# Side-chain swaps in a nanobody designed against a DUF1858 protein

Target, a DUF1858 domain-containing protein from Lactobacillales: MNTIYLEDSVYTTITEHPEVKDLLVEIGFKPLNQPQMVHTVGRITNLIKGSKIAKVPLETIVETLEMNGYIVKESRD

Starting binder, a 115-residue nanobody (VHH): QLQLVESGGGLVQAGGSMRLSCAASRNTDDFWVGWHRQAPGKQRELVAKIIQTLIRYADSVKGRFTISRDNTKNTVYLQMNSLKVEDTAVYYCAARDFDVKRRYWGQGTQVTVSS

The site on the target combined hydrophobic helix residues (Ile48, Leu58, Val62), basic helix residues (Lys49, Lys52) and acidic loop residues (Glu7, Glu74). In the starting binder, CDR2 covered the hydrophobic patch, Asp30 and Asp99 faced the lysines, and Trp32 and Arg96 met the glutamates. Residues are numbered sequentially along each chain, not by an antibody scheme.

All structures and binding changes described here were computed rather than measured. Each step made one swap in the parent sequence, meaning the best design up to that point.

## 1. Arg96 to Tyr

After the swap of Arg96 to Tyr in CDR3, predicted affinity for the target was lower. Arginine had formed salt bridges with target Glu7 and Glu74. Losing them was a plausible cost, but the variant could not be placed reliably on the target, so its contacts were unknown. Arg96 was retained.

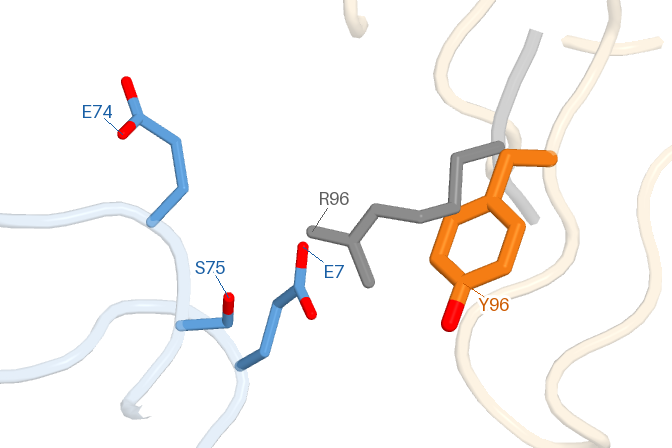
Binder Arg96 to Tyr, with the old side chain in gray, the new one in orange and target Glu7, Glu74 and Ser75 in blue. Only one of the repeated predictions is pictured each time, with dashes for its possible hydrogen bonds; the text goes by what most predictions agree on, which may be fewer bonds.

## 2. Arg56 to Thr

The affinity of the Arg56 to Thr variant was estimated to be close to that of the parent sequence, which was kept. This CDR2 position lost its hydrogen bond to the backbone of target Val72, while binder Gln52 gained one to the backbone of target Ile48. The original bond was perhaps dispensable, or its loss was offset.

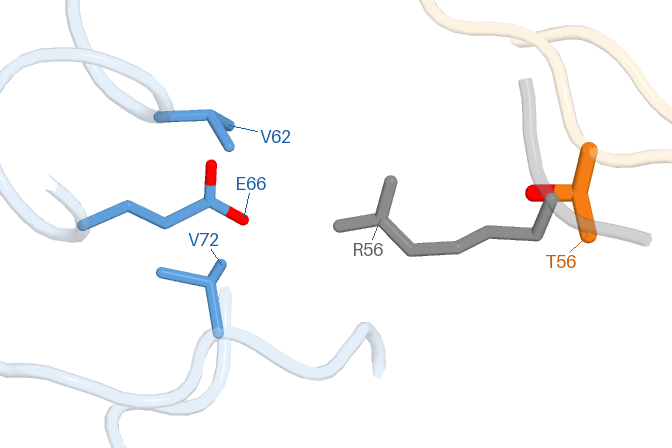
Binder Arg56 to Thr, with target Val62, Glu66 and Val72.

## 3. Thr53 to Asp

Swapping Thr53 to Asp in CDR2 gave a predicted affinity gain and was carried forward. Threonine had hydrogen-bonded to target Glu59. Aspartate lay against target Pro57 and Glu59 and bonded to the backbone of Leu58 and Glu59. Binder Gln52 also gained contacts with target Ile48 and Lys52.

Target Leu58 and Glu59 sat at the start of a helix, where exposed backbone amides generally welcome a negative charge. Aspartate probably capped this helix end, which could outweigh repulsion from the nearby glutamate.

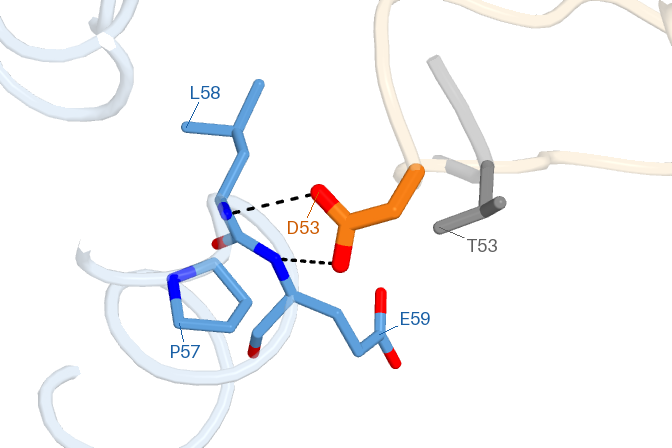
Binder Thr53 to Asp, with target Pro57, Leu58 and Glu59.

## 4. Arg96 to Tyr

The Arg96 to Tyr swap, now made alongside Asp53, was predicted to hurt binding and was dropped. The salt bridges to target Glu7 and Glu74 gave way to a glancing contact with Glu7, and binder Asp53 stopped packing against target Glu59. In these surroundings, the neutral ring apparently offered little in return for the lost charge.

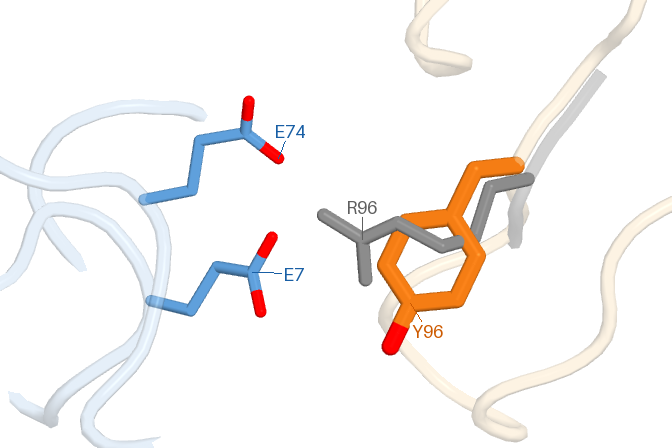
Binder Arg96 to Tyr, with target Glu7 and Glu74.

## 5. Leu54 to Tyr

The Leu54 to Tyr variant was modelled to bind about as tightly as the parent sequence and was not adopted. Either side chain at this CDR2 position covered target Leu58, Glu59 and Val62, suggesting that the patch tolerated a ring without rewarding it. Binder Trp32 gained packing against target Leu6 and Ile48, while binder Asp53 lost its packing against target Glu59.

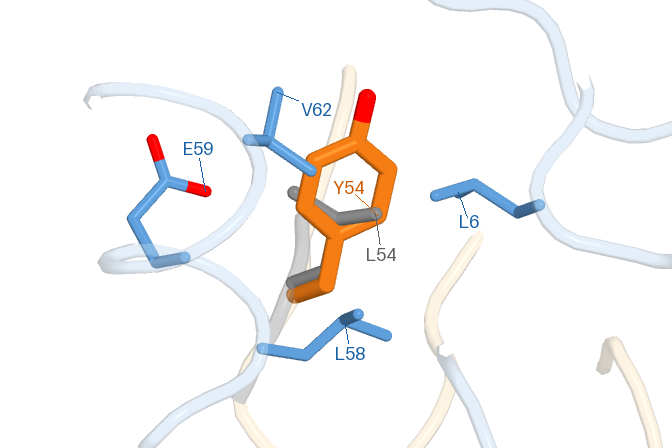
Binder Leu54 to Tyr, with target Leu6, Leu58, Glu59 and Val62.

## 6. Phe98 to Trp

Introducing Phe98 to Trp into CDR3 left predicted affinity about level, so Phe98 stayed. The larger ring still met target Glu7 and Lys49 but exchanged Ile48 for Asn46, and binder Asp99 lost its salt bridge to target Lys49. The extra bulk seemed to rearrange the interface without improving it.

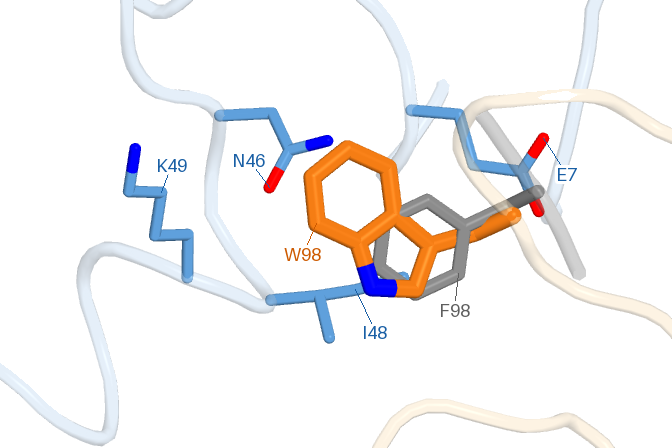
Binder Phe98 to Trp, with target Glu7, Asn46, Ile48 and Lys49.

## 7. Arg96 to Ala

After the swap of Arg96 to Ala, computed affinity was far lower, and the variant was discarded. No dependable model of the complex emerged. Alanine has neither the reach nor the polar groups to replace arginine's salt bridges with target Glu7 and Glu74, which may explain the size of the loss.

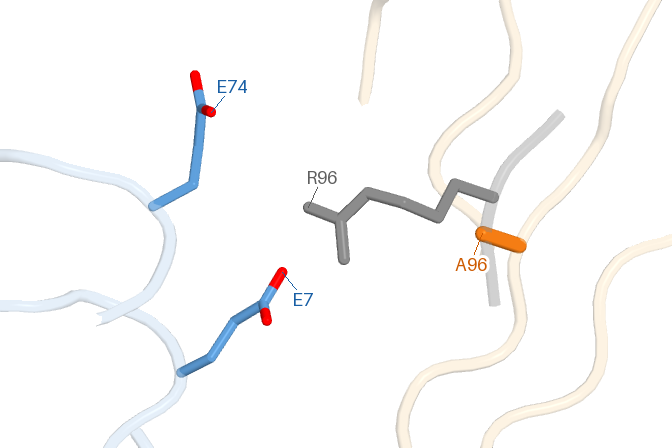
Binder Arg96 to Ala, with target Glu7 and Glu74.

## 8. Trp32 to Ala

The affinity of the Trp32 to Ala variant was estimated to be higher than that of the parent sequence, which it replaced. In CDR1, tryptophan had hydrogen-bonded to target Glu7 and Glu74 and rested against Glu74, whereas alanine only grazed Glu74.

Elsewhere, binder Asp30 gained packing against target Lys52, and binder Ile51 against target Leu58. Binder Arg96 traded its salt bridge with target Glu74 for one with Asp77, and binder Phe98 lost contact with target Lys49. Removing the bulky ring may have let its neighbours settle more favorably, since the contacts at position 32 alone did not explain the gain.

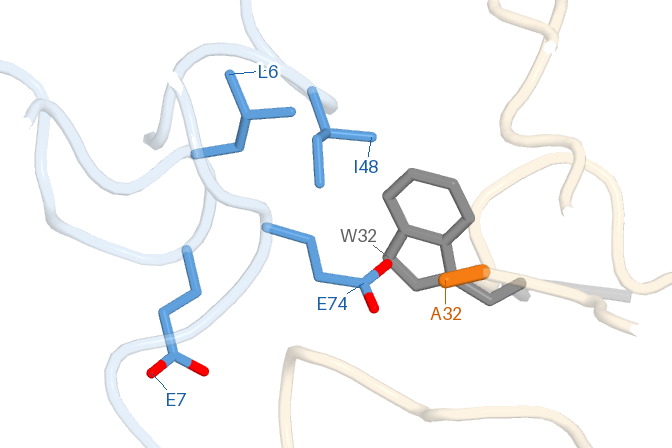
Binder Trp32 to Ala, with target Leu6, Glu7, Ile48 and Glu74.

## 9. Asp53 to Ser

Swapping Asp53 to Ser gave a predicted affinity loss, so Asp53 remained. Serine hydrogen-bonded to target Glu59, as threonine had, but lacked aspartate's packing and its grip on the backbone of Leu58 and Glu59. New packing of binder Gln52 against target Leu58 evidently did not compensate. The result fitted a preference for a charged helix cap.

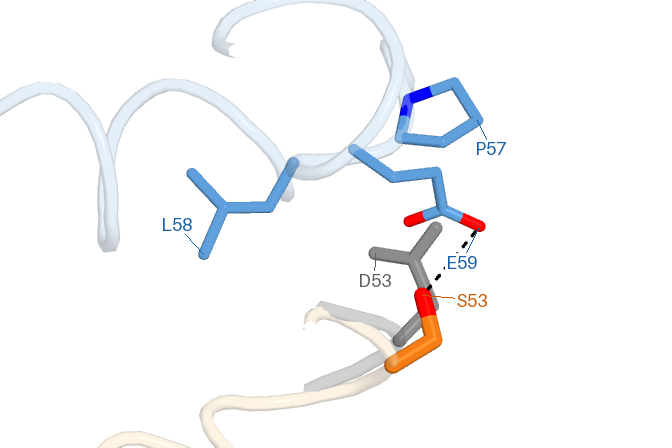
Binder Asp53 to Ser, with target Pro57, Leu58 and Glu59.

## 10. Asp29 to Asn

The Asp29 to Asn swap in CDR1 was predicted to be roughly neutral for binding and was not kept. It removed a salt bridge to target Lys52, along with some packing by binder Asp30, Ile51 and Asp53, while binder Lys101 reached target Glu7. The bridge appeared expendable, perhaps because binder Asp30 paired with the same lysine.

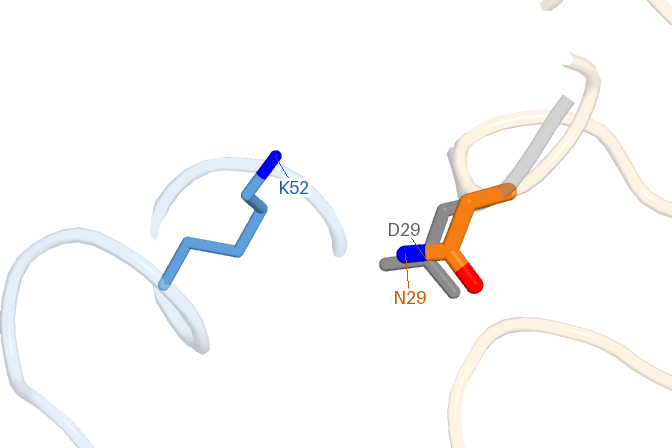
Binder Asp29 to Asn, with target Lys52.

## 11. Val100 to Lys

The Val100 to Lys variant was expected to bind about as tightly as the parent sequence, which stayed in place. Neither residue at this CDR3 position made lasting contact with the target, so the added charge probably had no partner.

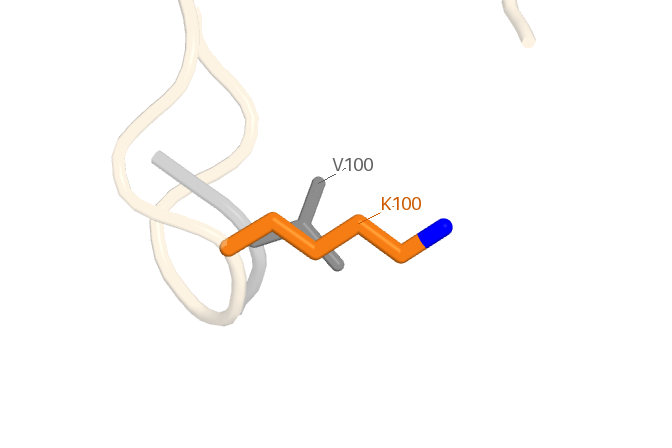
Binder Val100 to Lys, with no target residue near enough to be drawn.

## 12. Ile51 to Met

Introducing Ile51 to Met into CDR2 lowered predicted affinity, and the swap was rejected. Methionine touched target Ile48, Leu58 and Glu74 just as isoleucine had, so its own contacts did not explain the loss. Among shifts elsewhere, binder Asp30 lost packing against target Lys52, and binder Asp53 moved its packing from target Glu59 to Leu58. The flexible chain may have fitted less snugly than the branched one.

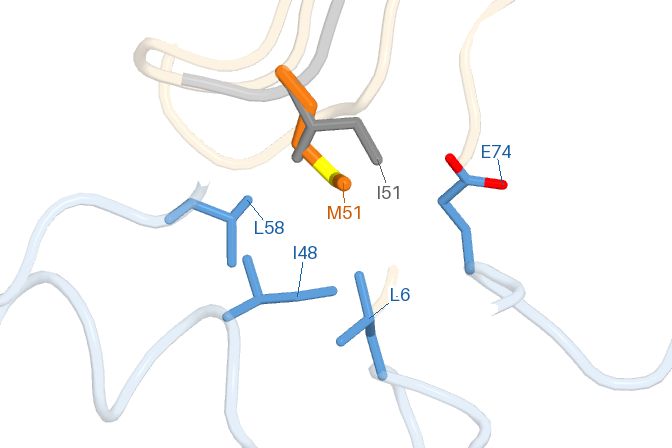
Binder Ile51 to Met, with target Leu6, Ile48, Leu58 and Glu74.

## 13. Arg103 to His

After the swap of Arg103 to His in CDR3, modelled affinity was about the same. Neither side chain engaged the target consistently, in keeping with a peripheral position. The parent sequence was unchanged.

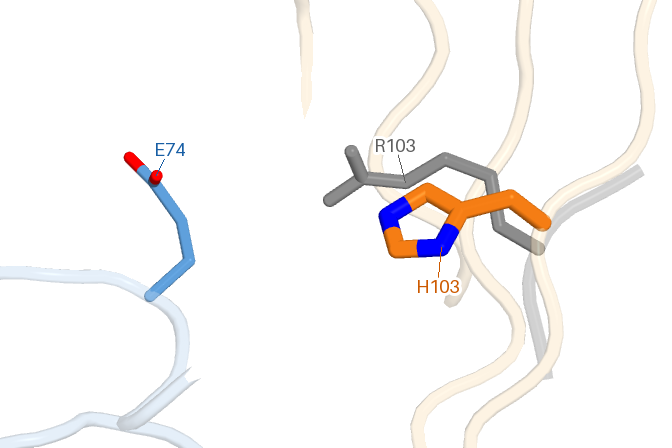
Binder Arg103 to His, with target Glu74.

## 14. Ile51 to Thr

The affinity of the Ile51 to Thr variant was estimated to be lower than that of the parent sequence, so Ile51 stayed. Threonine still met target Leu58 and Glu74 and added a hydrogen bond to Glu74, but no longer reached Ile48. Binder Asp30, Asp53 and Leu54 also lost some packing. A small polar residue seemed a poor substitute for isoleucine's hydrophobic fit.

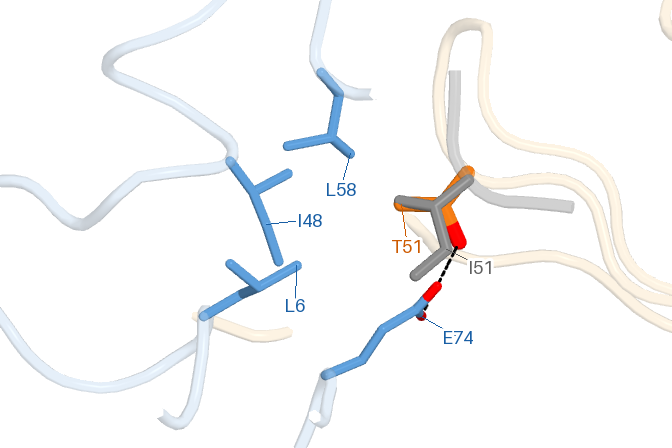
Binder Ile51 to Thr, with target Leu6, Ile48, Leu58 and Glu74.

## 15. Arg96 to Tyr

Swapping Arg96 to Tyr, now alongside Ala32 and Asp53, gave a predicted affinity gain and was carried forward. Arginine had formed salt bridges with target Glu7 and Asp77 and lain against Ser75. Tyrosine kept the Ser75 contact and hydrogen-bonded to Glu7. Binder Ala32, Phe98 and Lys101 gained packing against target Glu74, Leu6 and Glu7, respectively.

This parent sequence differed from that of step 4 only at position 32, so the reversal depended on Trp32 to Ala. Removing the tryptophan plausibly made room for the tyrosine ring.

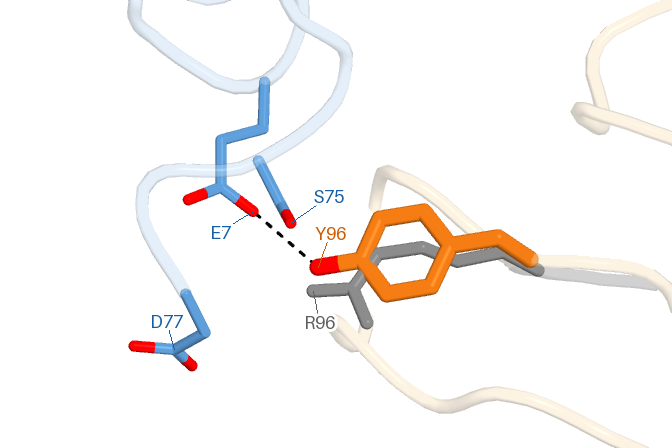
Binder Arg96 to Tyr, with target Glu7, Ser75 and Asp77.

## 16. Leu54 to Val

The Leu54 to Val swap was predicted to hurt binding severely and was dropped. Valine still touched target Leu58 and Glu59 but fell short of Val62. Binder Asp30 and Ile51 lost packing, and binder Gln52 lost a hydrogen bond to target Ser51. Because leucine and tyrosine both reached target Val62 and performed alike, side-chain length probably mattered here.

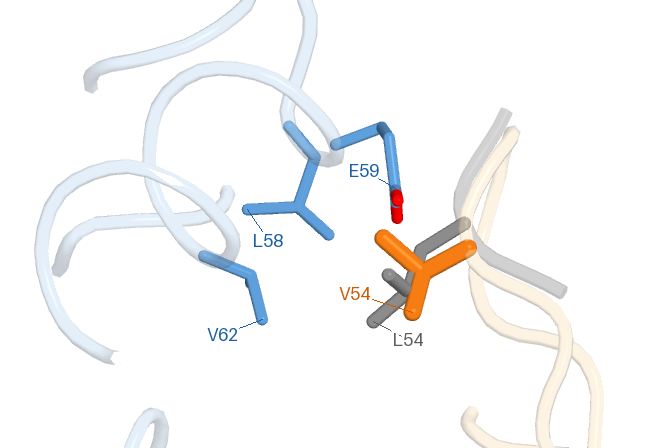
Binder Leu54 to Val, with target Leu58, Glu59 and Val62.

## 17. Asp53 to Trp

The Asp53 to Trp variant was modelled to bind far less tightly than the parent sequence and was discarded. Aspartate had bonded to the backbone of target Leu58 and Glu59 despite the like charge of Glu59. Tryptophan only brushed that glutamate. Its bulky ring could not serve as a helix cap, a loss that apparently outweighed any relief of repulsion.

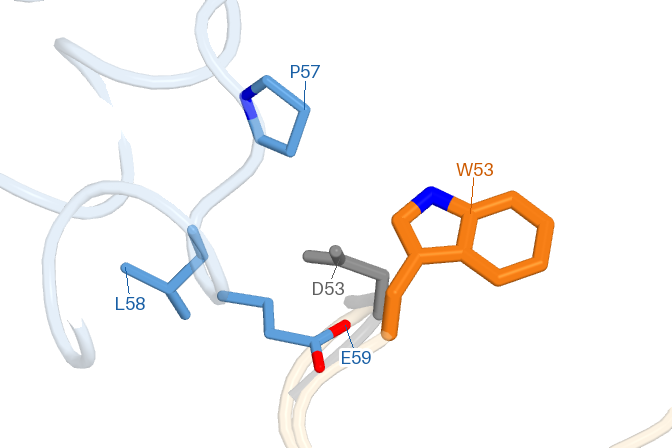
Binder Asp53 to Trp, with target Pro57, Leu58 and Glu59.

## 18. Asp30 to Lys

Introducing Asp30 to Lys into CDR1 sharply lowered predicted affinity, so Asp30 was kept. Aspartate had lain against target Ile48 and Lys52 and formed a salt bridge with Lys52. The variant's position on the target was uncertain, but putting a positive charge beside the target's lysines likely turned attraction into repulsion.

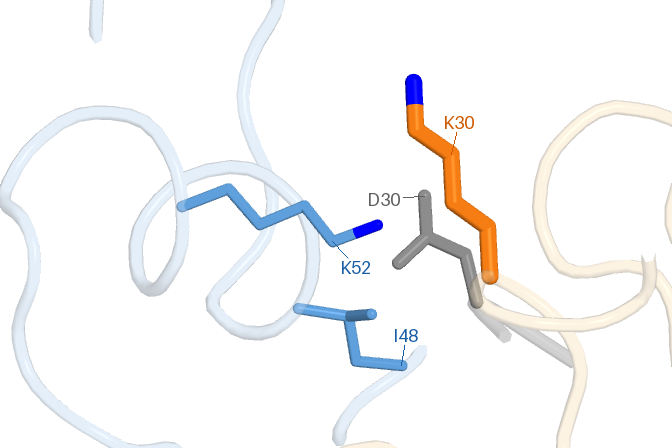
Binder Asp30 to Lys, overlaid on the earlier design's pose, with target Ile48 and Lys52.

## 19. Arg103 to Lys

After the swap of Arg103 to Lys, computed affinity was about the same, and the parent sequence was retained. In this background arginine formed a salt bridge with target Glu74. Lysine made no stable contact, while binder Ile51 gained packing against that glutamate. The bridge seemed to contribute little or to be easily offset.

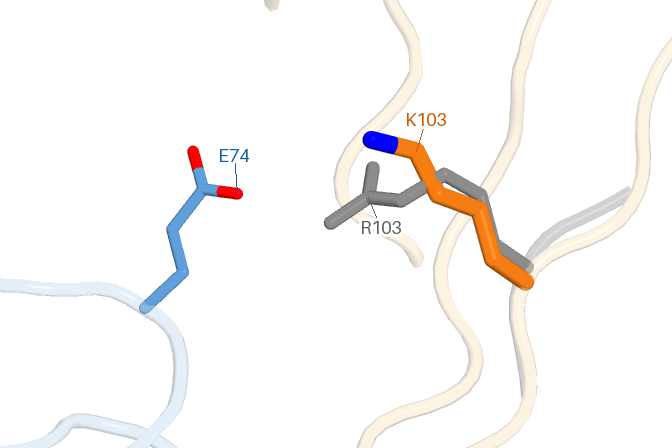
Binder Arg103 to Lys, with target Glu74.

## The resulting design

Best design overall: QLQLVESGGGLVQAGGSMRLSCAASRNTDDFAVGWHRQAPGKQRELVAKIIQDLIRYADSVKGRFTISRDNTKNTVYLQMNSLKVEDTAVYYCAAYDFDVKRRYWGQGTQVTVSS

This design carried Trp32 to Ala, Thr53 to Asp and Arg96 to Tyr. Its predicted binding was far better than that of the starting binder, and its interface was modelled with moderate confidence.

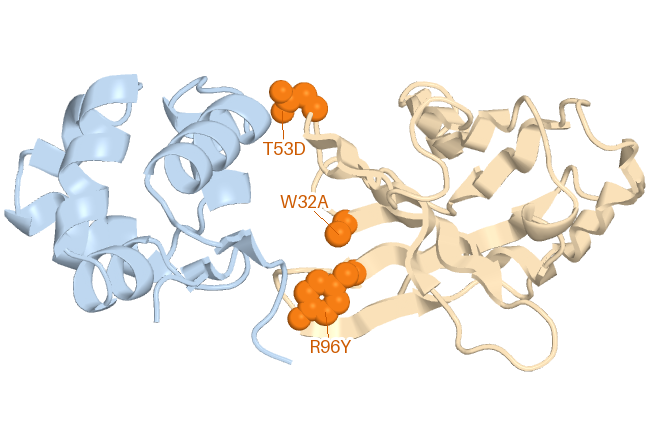
The whole final complex, with the target in pale blue, the binder in pale orange and the side chains that differ from the start as orange spheres.

## What the predictions favored

In binder CDR2, the predictions favored aspartate at position 53 to meet the backbone of target Leu58 and Glu59, and a branched hydrophobic isoleucine at 51 against target Ile48 and Leu58. Position 54 did best with a side chain long enough to reach target Val62, such as leucine or tyrosine. In CDR1, an acidic residue at 30 suited target Lys52.

Near target Glu7 and Glu74, binder positions 32 and 96 were best chosen together, with a small alanine beside a hydrogen-bonding tyrosine. Position 98 accepted either aromatic ring tried, and the swaps at 29, 56, 100 and 103 mattered little. Binder Lys49, Gln52, Asp99 and Lys101 also contacted the target but were never varied.

The predictions argued against a positive charge at binder position 30, methionine or threonine at 51, replacing the carboxylate at 53, shortening 54, alanine at 96, and pairing Tyr96 with Trp32.